# Mutating a minibinder against a Sua5 family protein

The target was a Sua5/YciO/YrdC/YwlC family protein from a Campylobacterota bacterium, and the starting design was a 67-residue minibinder.

Target sequence: MDKSKSTTRHPRLSEVVILTQTDTTVGFLSQNKDRLDTIKGRPPHKPYLINFFDFSTCKKFLRIPQNRKKEVRRAKRTTFIVKNQAFRVASPQTSSQILRKLKWCYSTSANKSGSTYDPAFAKEHADIIIENPYGLYEDTPSKLIKINSKRKIRLR

Starting design: SSTLKIKLKNVVSEEIKEFAFDILDDYVKSGKSLSEKIEMQENVEKDLSPEDAKIARRIYLRRIKKS

Here is the predicted structure of the unmutated complex.
């Protein structure tokens, strides 16, 4: 058997599911939306939160209205919604080393939809488990702001 | 009570091993001891196949030489 063919069986970083755990939070991170959908049992009624390492990465995925770009780029601890897609852009002061390597990822709670957290379930479906990534990745409370070119609505 | 731990499950590529050790390197730069570094490396290796464990150890040793 050709050894080069056997190396293509291994999952790529873009395909894995990461379980992150701290004393207070538990979440799945992944670039693979279909895997998250499968794990959670059905597609969510809204898209998963997207976490971007920087604004440059954000612009590759989303069309941000020109008059909102400075606000999105400069925002701290803020989740924005554009056309039903929630996202966050890390700042230099809060940048994650996990996001520095990934550049972007979906995030969601580490439970099956409609269920409470089950550690065995979460660990079973994760390829990488990172416990206590303090200073490396942190889900902090954030403002939630919906924007388009005409309106800005703070939802919390 | 809260030490960084990274566990790799299933079949694991070199890319994923590199990702895990990049995270550990950033954590180590925060001032963690050599004994904590060794414990973290051992925890990464213990659930891997013998072939994958050899690769992970080689990657880790390269990183130690660089620091």
């Amino acid at each position: 058997m050709d050894k080069s063919k056997s190396t293509t069986r291994h999952p790529r970083l873009s395909e894995v599911v990461i379980l992150t755990q701290t004393d207070t939070t538990v979440g799945f991170l992944s670039q693979n939306k279909d895997r998250l959908d499968t794990i959670k049992g059905r597609p969510p009624h809204k898209p998963y939160l997207i976490n971007f390492f920087d604004f440059s990465t954000c612009k590759k995925f989303l069309r941000i209205p020109q008059n909102r770009k400075k606000e999105v780029r400069r925002a701290k601890r803020t989740t924005f919604i554009v056309k039903n897609q929630a996202f966050r852009v890390a700042s230099p002061q809060t940048s994650s080393q996990i996001l520095r390597k990934l550049k972007w990822c979906y995030s969601t709670s580490a439970n099956k939809s409609g269920s409470t957290y089950d550690p065995a379930f979460a660990k079973e479906h994760a390829d990488i488990i990172i416990e206590n990534p303090y200073g490396l990745y942190e889900d902090t409370p954030s403002k939630l702001i919906k924007i388009n070119s005409k309106r800005k609505i703070r939802l919390r | 009570s809260s030490t960084l731990k990274i566990k790799l499950k299933n079949v694991v590529s070199e890319e994923i091993k590199e990702f895990a050790f990049d995270i550990l390197d950033d954590y180590v730069k925060s001032g963690k001891s050599l004994s904590e570094k060794i414990e973290m490396q051992e925890n990464v290796e213990k659930d891997l196949s013998p072939e994958d464990a050899k690769i992970a150890r080689r990657i880790y040793l390269r990183r130690i030489k660089k620091s």

The binder's strand, Lys5 to Leu8, paired with the target strand running from Ile128 to Glu131. Its first helix laid Ile16, Phe19 and Ile23 across a hydrophobic patch that included target Leu13, Ile98 and Ile128, while Asp22 and Asp26 formed salt bridges with target Lys101 and Arg100.

All structures and binding effects described here were computed, not measured. Each trial began from the best design so far, and mutations were kept only if predicted binding improved. Residues belong to the binder unless marked as the target's.

## Trial 1: Leu8→Arg and Tyr27→Arg

For the Leu8→Arg, Tyr27→Arg variant, predicted binding strength shrank sharply. Leu8 had rested on target Ile128 and Tyr27 on target Leu136, but the variant could not be placed reliably. Charges probably suited these hydrophobic contacts poorly, though the two effects could not be separated.

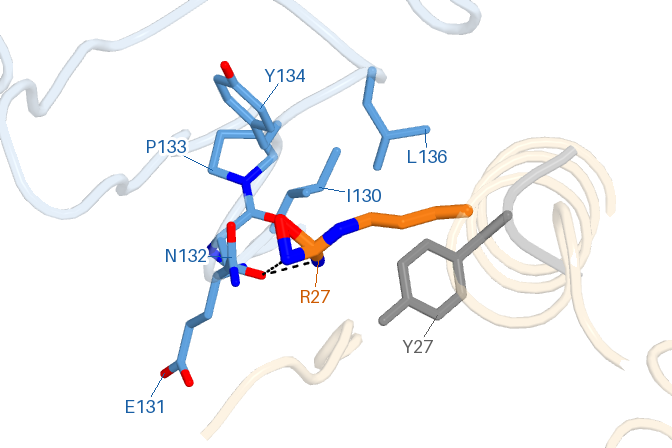
Tyr27→Arg near target Ile130, Tyr134 and Leu136, with the old side chain gray, the new one orange and target residues blue. The close-ups each come from a single predicted structure, whose polar contacts are dashed; the discussion ignores those that don't recur across predictions.

## Trial 2: Ile16→Val

In the Ile16→Val variant, the modelled bond with the target was weaker than in the best design so far. Valine kept target Leu13, Val16 and Ile128 as neighbors and added Arg12, but Thr3 and Lys7 lost contacts. The shorter side chain may have filled the patch less well.

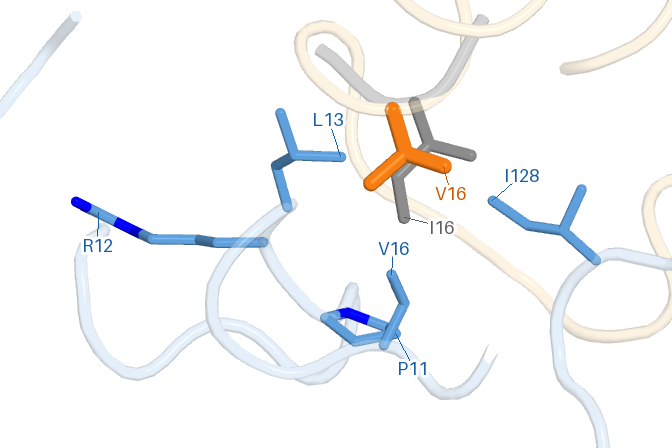
Ile16→Val with target Leu13, Val16 and Ile128.

## Trial 3: Ser2→Ala and Ile23→Leu

Relative to the best design so far, Ser2→Ala with Ile23→Leu weakened the predicted association. Leucine still met target Gln97 and Ile98, but Ala2 gave up serine's contact with target Asn132, and Ile6 left target Ile130. Either mutation could have been responsible.

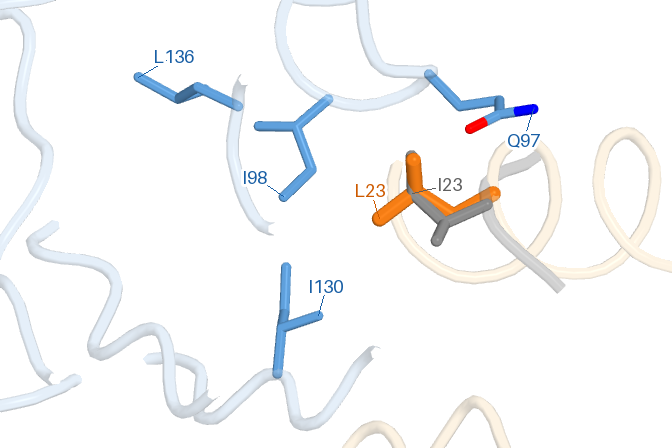
Ile23→Leu with target Gln97, Ile98 and Ile130.

## Trial 4: Lys17→Leu and Ser30→Gln

Predicted affinity improved with Lys17→Leu and Ser30→Gln, and both were carried forward. Neither original residue had a lasting target contact, nor did Leu17, and Gln30 only grazed target Gln97 and Tyr134. Val11, Ser13 and Glu15 gained contacts, suggesting an indirect benefit that could not be assigned to either mutation.

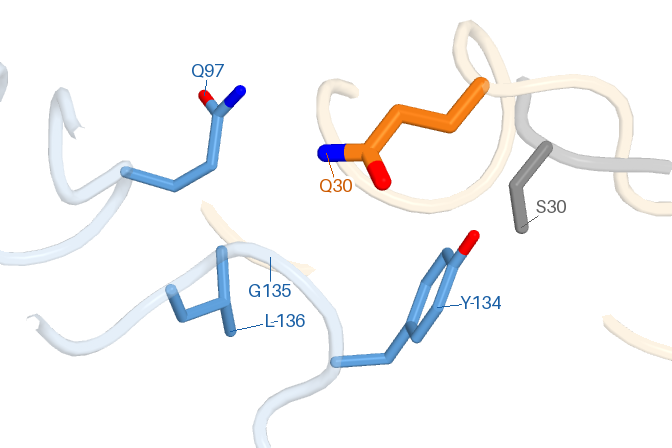
Ser30→Gln near target Gln97 and Tyr134.

## Trial 5: Leu8→Gln

Given Leu8→Gln, the binder was expected to bind far worse. Glutamine lost leucine's hold on target Ile128 and only brushed target Asp127. A polar amide was presumably a poor replacement at this hydrophobic contact.

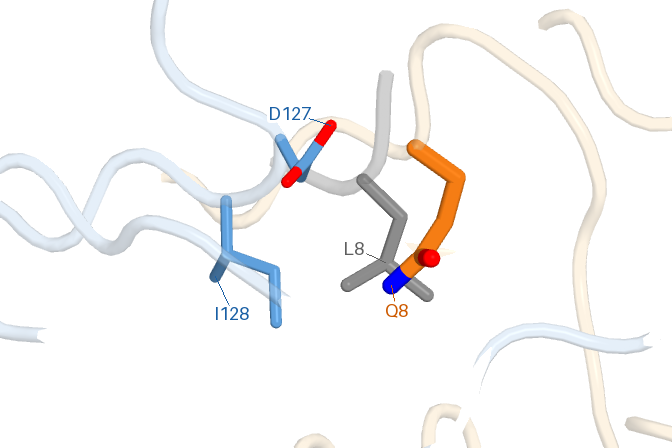
Leu8→Gln with target Asp127 and Ile128.

## Trial 6: Lys7→Ile and Tyr60→Leu

Predicted affinity after Lys7→Ile and Tyr60→Leu stood about level with that of the best design so far, so neither was kept. Isoleucine preserved the backbone hydrogen bond with target Ile129 and also leaned against that residue. Position 60 had no lasting target contact in either form.

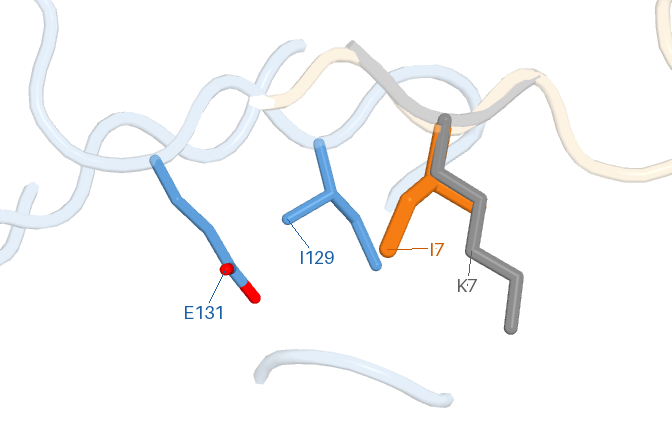
Lys7→Ile with target Ile129 and Glu131.

## Trial 7: Leu4→Val and Leu8→Ser

For the Leu4→Val, Leu8→Ser variant, computed binding strength fell. Serine lost the contact with target Ile128, and the strand slid by two residues: Thr3 replaced Lys5 opposite target Glu131, while Lys5 paired with target Ile129. Position 4 made only light contacts before and after. Leu8 may have helped hold the strand in register.

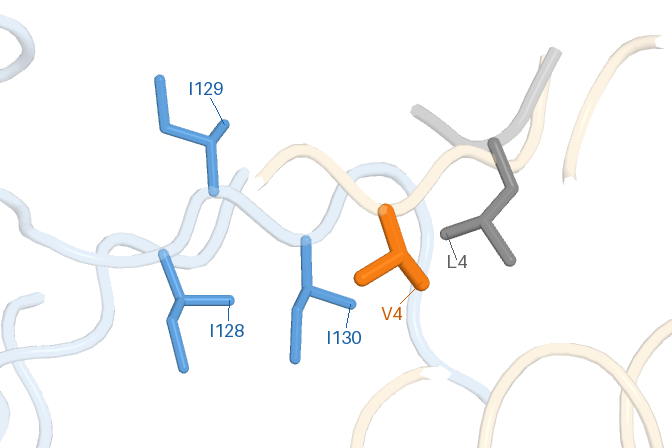
Leu4→Val with target Ile128, Ile129 and Ile130, the old binder overlaid on the new pose.

## Trial 8: Thr3→Leu

In the Thr3→Leu variant, the predicted bond with the target was stronger, making it the best design so far. Threonine's hydrogen bond to target Asn132, made through the backbone, disappeared, and leucine only skimmed target Glu131 and Pro133. These contacts did not explain the gain.

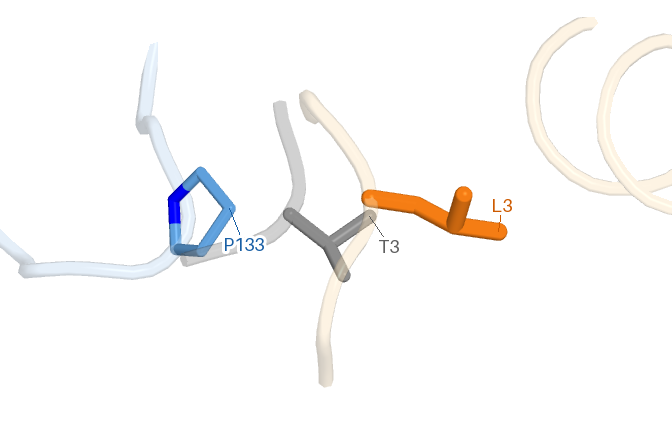
Thr3→Leu beside target Pro133.

## Trial 9: Ile6→Trp and Ile23→Leu

Relative to the best design so far, Ile6→Trp with Ile23→Leu greatly weakened the modelled association. Tryptophan reached target Ile128 as well as Ile130, and Leu23 retained target Gln97 and Ile98, but Lys9 no longer rested on target Asp127. The large ring may have crowded the strand, though its effect was not isolated.

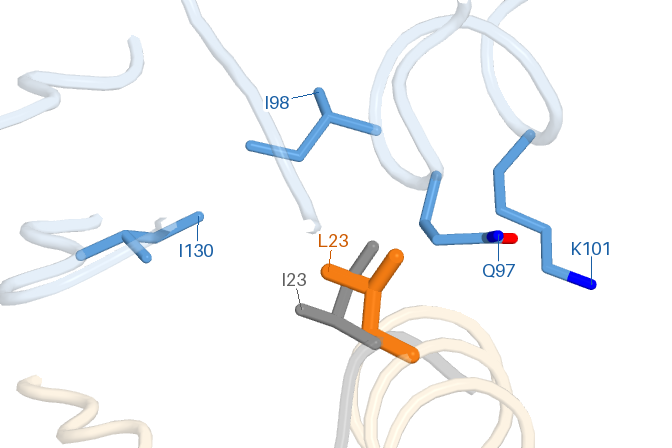
Ile23→Leu with target Gln97, Ile98 and Lys101.

## Trial 10: Lys5→Asn and Lys7→Arg

Predicted affinity was essentially unaltered by Lys5→Asn and Lys7→Arg. Both retained their backbone pairing, and target Glu131 gained a hydrogen bond from Asn5 and a salt bridge from Arg7. However, Arg7 approached the like-charged target Lys123, and Asp26 lost its salt bridge, so gains and losses may have cancelled.

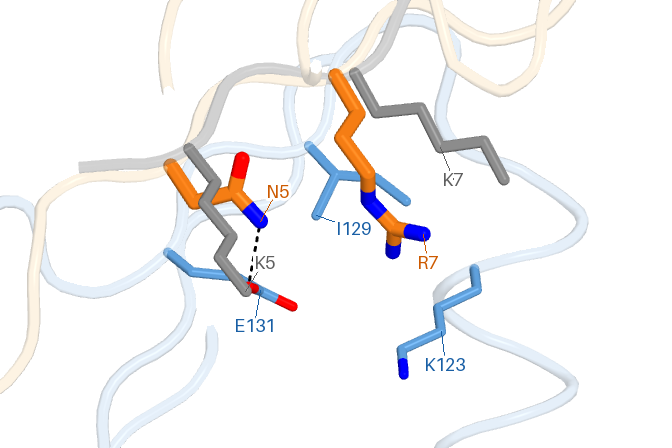
Lys7→Arg and Lys5→Asn with target Lys123, Ile129 and Glu131.

## Trial 11: Ile6→Tyr

With Ile6→Tyr, the binder was expected to bind much worse. Like tryptophan, tyrosine added target Ile128 to the existing Ile130 contact, while Asp22 lost its salt bridge. The site probably suited a compact, branched side chain better than an aromatic ring.

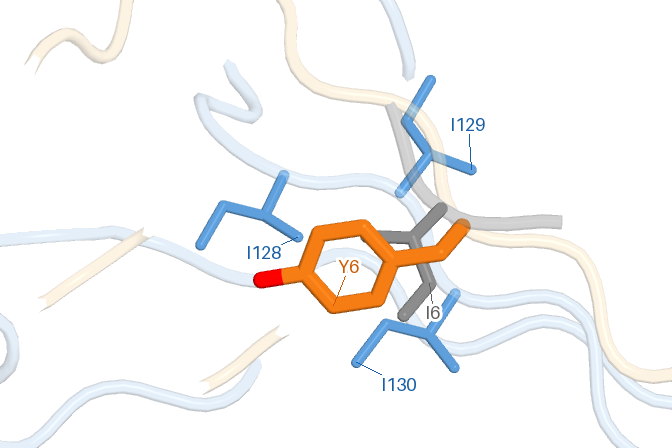
Ile6→Tyr with target Ile128 and Ile130.

## Trial 12: Lys7→Pro

Computed affinity after Lys7→Pro stood far below that of the best design so far. Proline touched target Ile129 but lost the backbone hydrogen bond that lysine, isoleucine and arginine had all made. Proline has no backbone NH to donate, which likely disrupted the strand pairing.

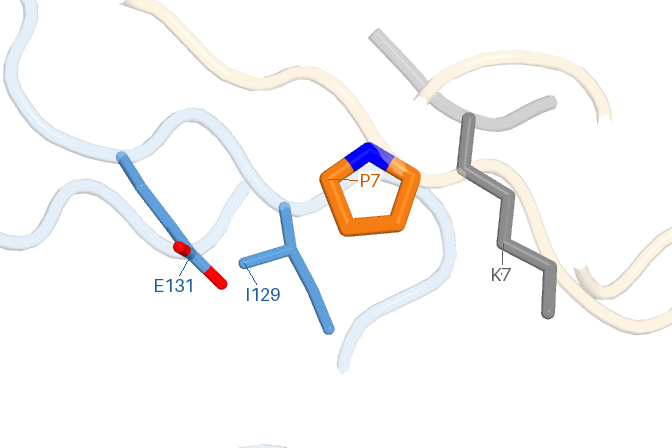
Lys7→Pro with target Ile129 and Glu131.

## Trial 13: Lys7→Leu and Lys9→Glu

For the Lys7→Leu, Lys9→Glu variant, predicted binding strength dropped steeply. Both kept their backbone pairing, but glutamate lost lysine's hydrogen bonds to the backbone of target Lys123 and Glu124 and put a negative charge beside target Asp127. Since position 7 had accepted isoleucine, Lys9→Glu was the likelier cause.

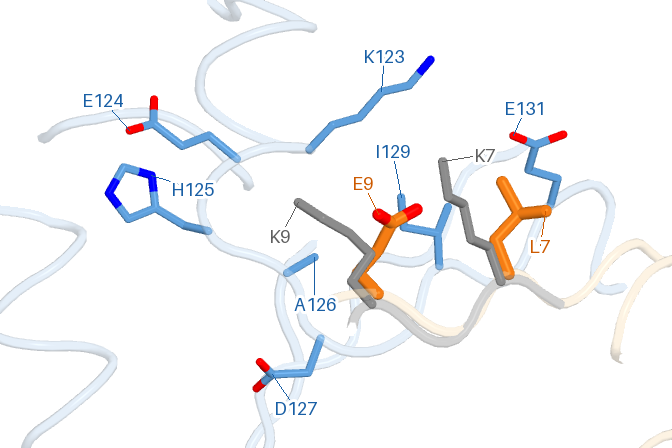
Lys9→Glu and Lys7→Leu with target Lys123, Glu124, Asp127 and Ile129.

## Trial 14: Leu3→Met and Glu15→Asp

In the Leu3→Met, Glu15→Asp variant, the modelled bond was weaker than in the best design so far. Met3 restored the hydrogen bond to target Asn132, but Asp15 scarcely reached target Arg12 and Leu13, where glutamate had rested. The shorter reach, the loss of Leu3, or both may have mattered.

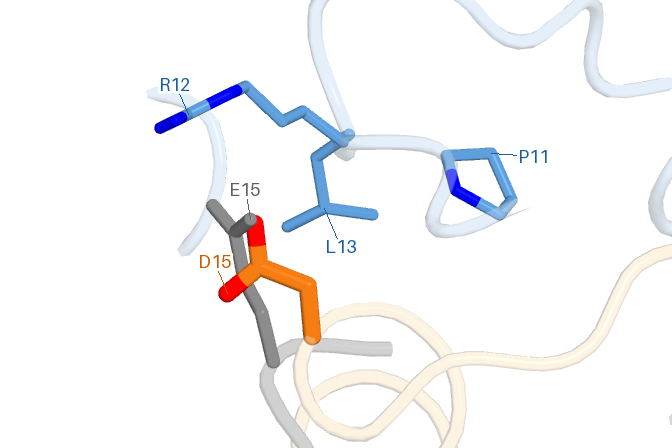
Glu15→Asp with target Arg12 and Leu13.

## Trial 15: Ser2→Asp and Asp25→Glu

Ser2→Asp with Asp25→Glu did not appreciably alter the predicted association. Position 2 only grazed target Pro133 in either form, and position 25 had no lasting target contact. Asp22 lost its salt bridge with no evident net cost.

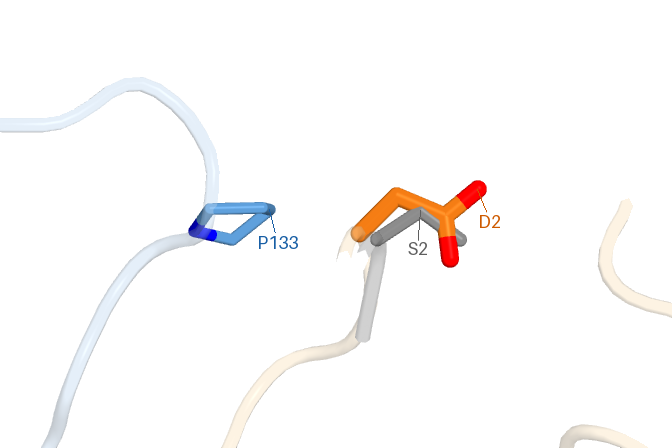
Ser2→Asp beside target Pro133.

## Trial 16: Val12→Trp

Predicted affinity was severely compromised by Val12→Trp. Both side chains merely brushed target Pro11, so the contacts did not explain the loss. Valine may have helped shape the binder's loop between strand and helix.

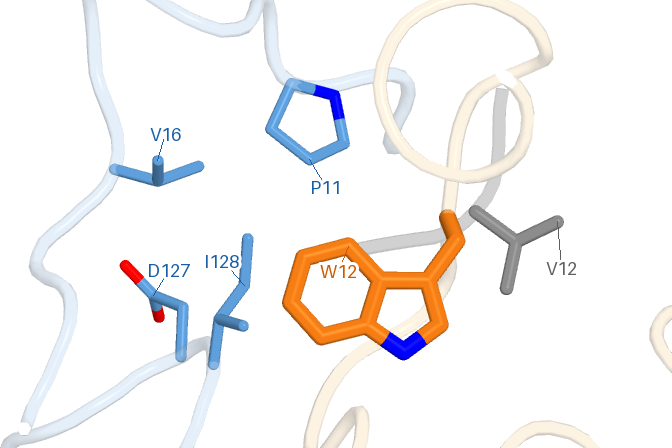
Val12→Trp near target Pro11, Val16 and Ile128.

## Trial 17: Ile23→Tyr

Given Ile23→Tyr, the binder was expected to bind about as well as before. Tyrosine kept target Gln97 and Ile98 and extended to Ile130. There seemed to be room for a ring here, but no reward for one.

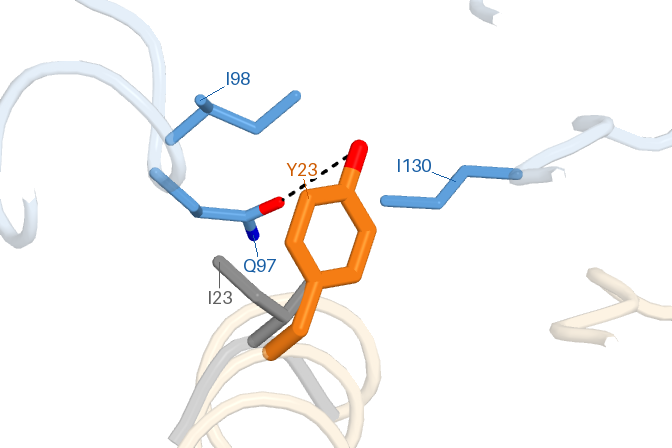
Ile23→Tyr with target Gln97, Ile98 and Ile130.

## Trial 18: Val12→Lys

Predicted affinity after Val12→Lys stood below that of the best design so far. Lysine reached target His10, but Val11 and Ile16 lost their contacts with target Pro11. As with tryptophan, replacing valine may have disturbed the loop.

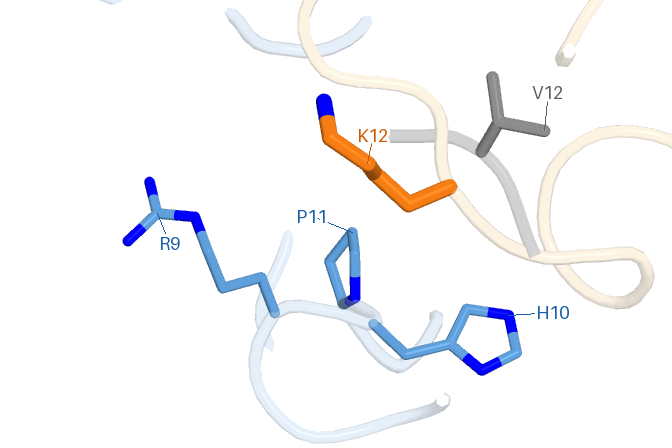
Val12→Lys with target Arg9, His10 and Pro11.

## Trial 19: Ile23→Val

For the Ile23→Val variant, computed binding strength persisted at about the same level. Valine kept target Gln97 but lost Ile98, while Phe19 gained target Ile130. Together with the tyrosine result, this suggested that side-chain size mattered little here.

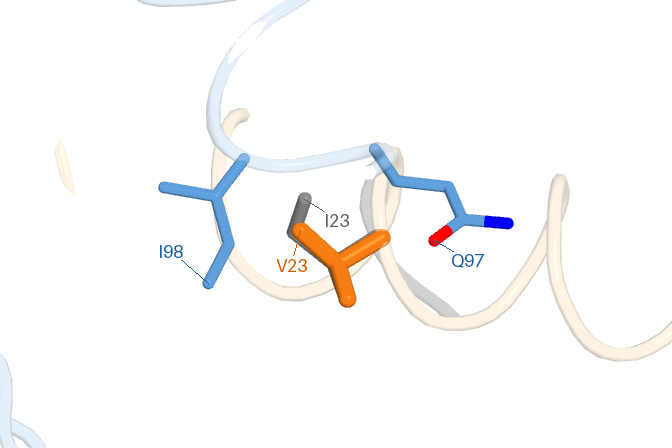
Ile23→Val with target Gln97 and Ile98.

## The final design

The best design overall came from trial 8 and carried Thr3→Leu, Lys17→Leu and Ser30→Gln. Its interface was modelled with confidence, and it was predicted to bind far better than the start, although all three mutations lay outside the main contacts.

Final design: SSLLKIKLKNVVSEEILEFAFDILDDYVKQGKSLSEKIEMQENVEKDLSPEDAKIARRIYLRRIKKS

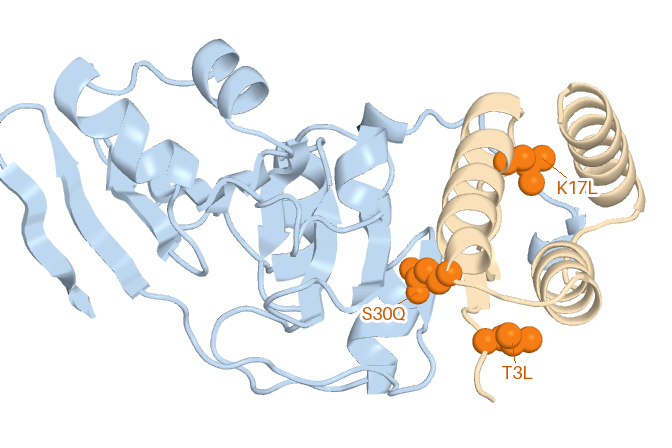
The final complex, with the target pale blue, the binder pale orange and side chains that differ from the start as orange spheres.

## What this target wants from a binder

The predictions favored a strand whose backbone paired with target Glu131, Ile129 and Asp127 through positions 5, 7 and 9. Between these, they favored the aliphatic Ile6 and Leu8 against target Ile130 and Ile128. Lys9 appeared valuable for its hydrogen bonds to the backbone of target Lys123 and Glu124, and Val12 outperformed both replacements.

On the helix, the predictions favored isoleucine over valine at 16, and possibly glutamate over aspartate at 15. Phe19 covered the hydrophobic patch but was never varied. Position 23 accepted valine or tyrosine, and the salt bridges of Asp22 and Asp26 were each lost in a variant with little predicted change.

The predictions argued against aromatic rings at 6, proline at 7, polar or charged side chains at 8, tryptophan or lysine at 12, and probably a negative charge at 9.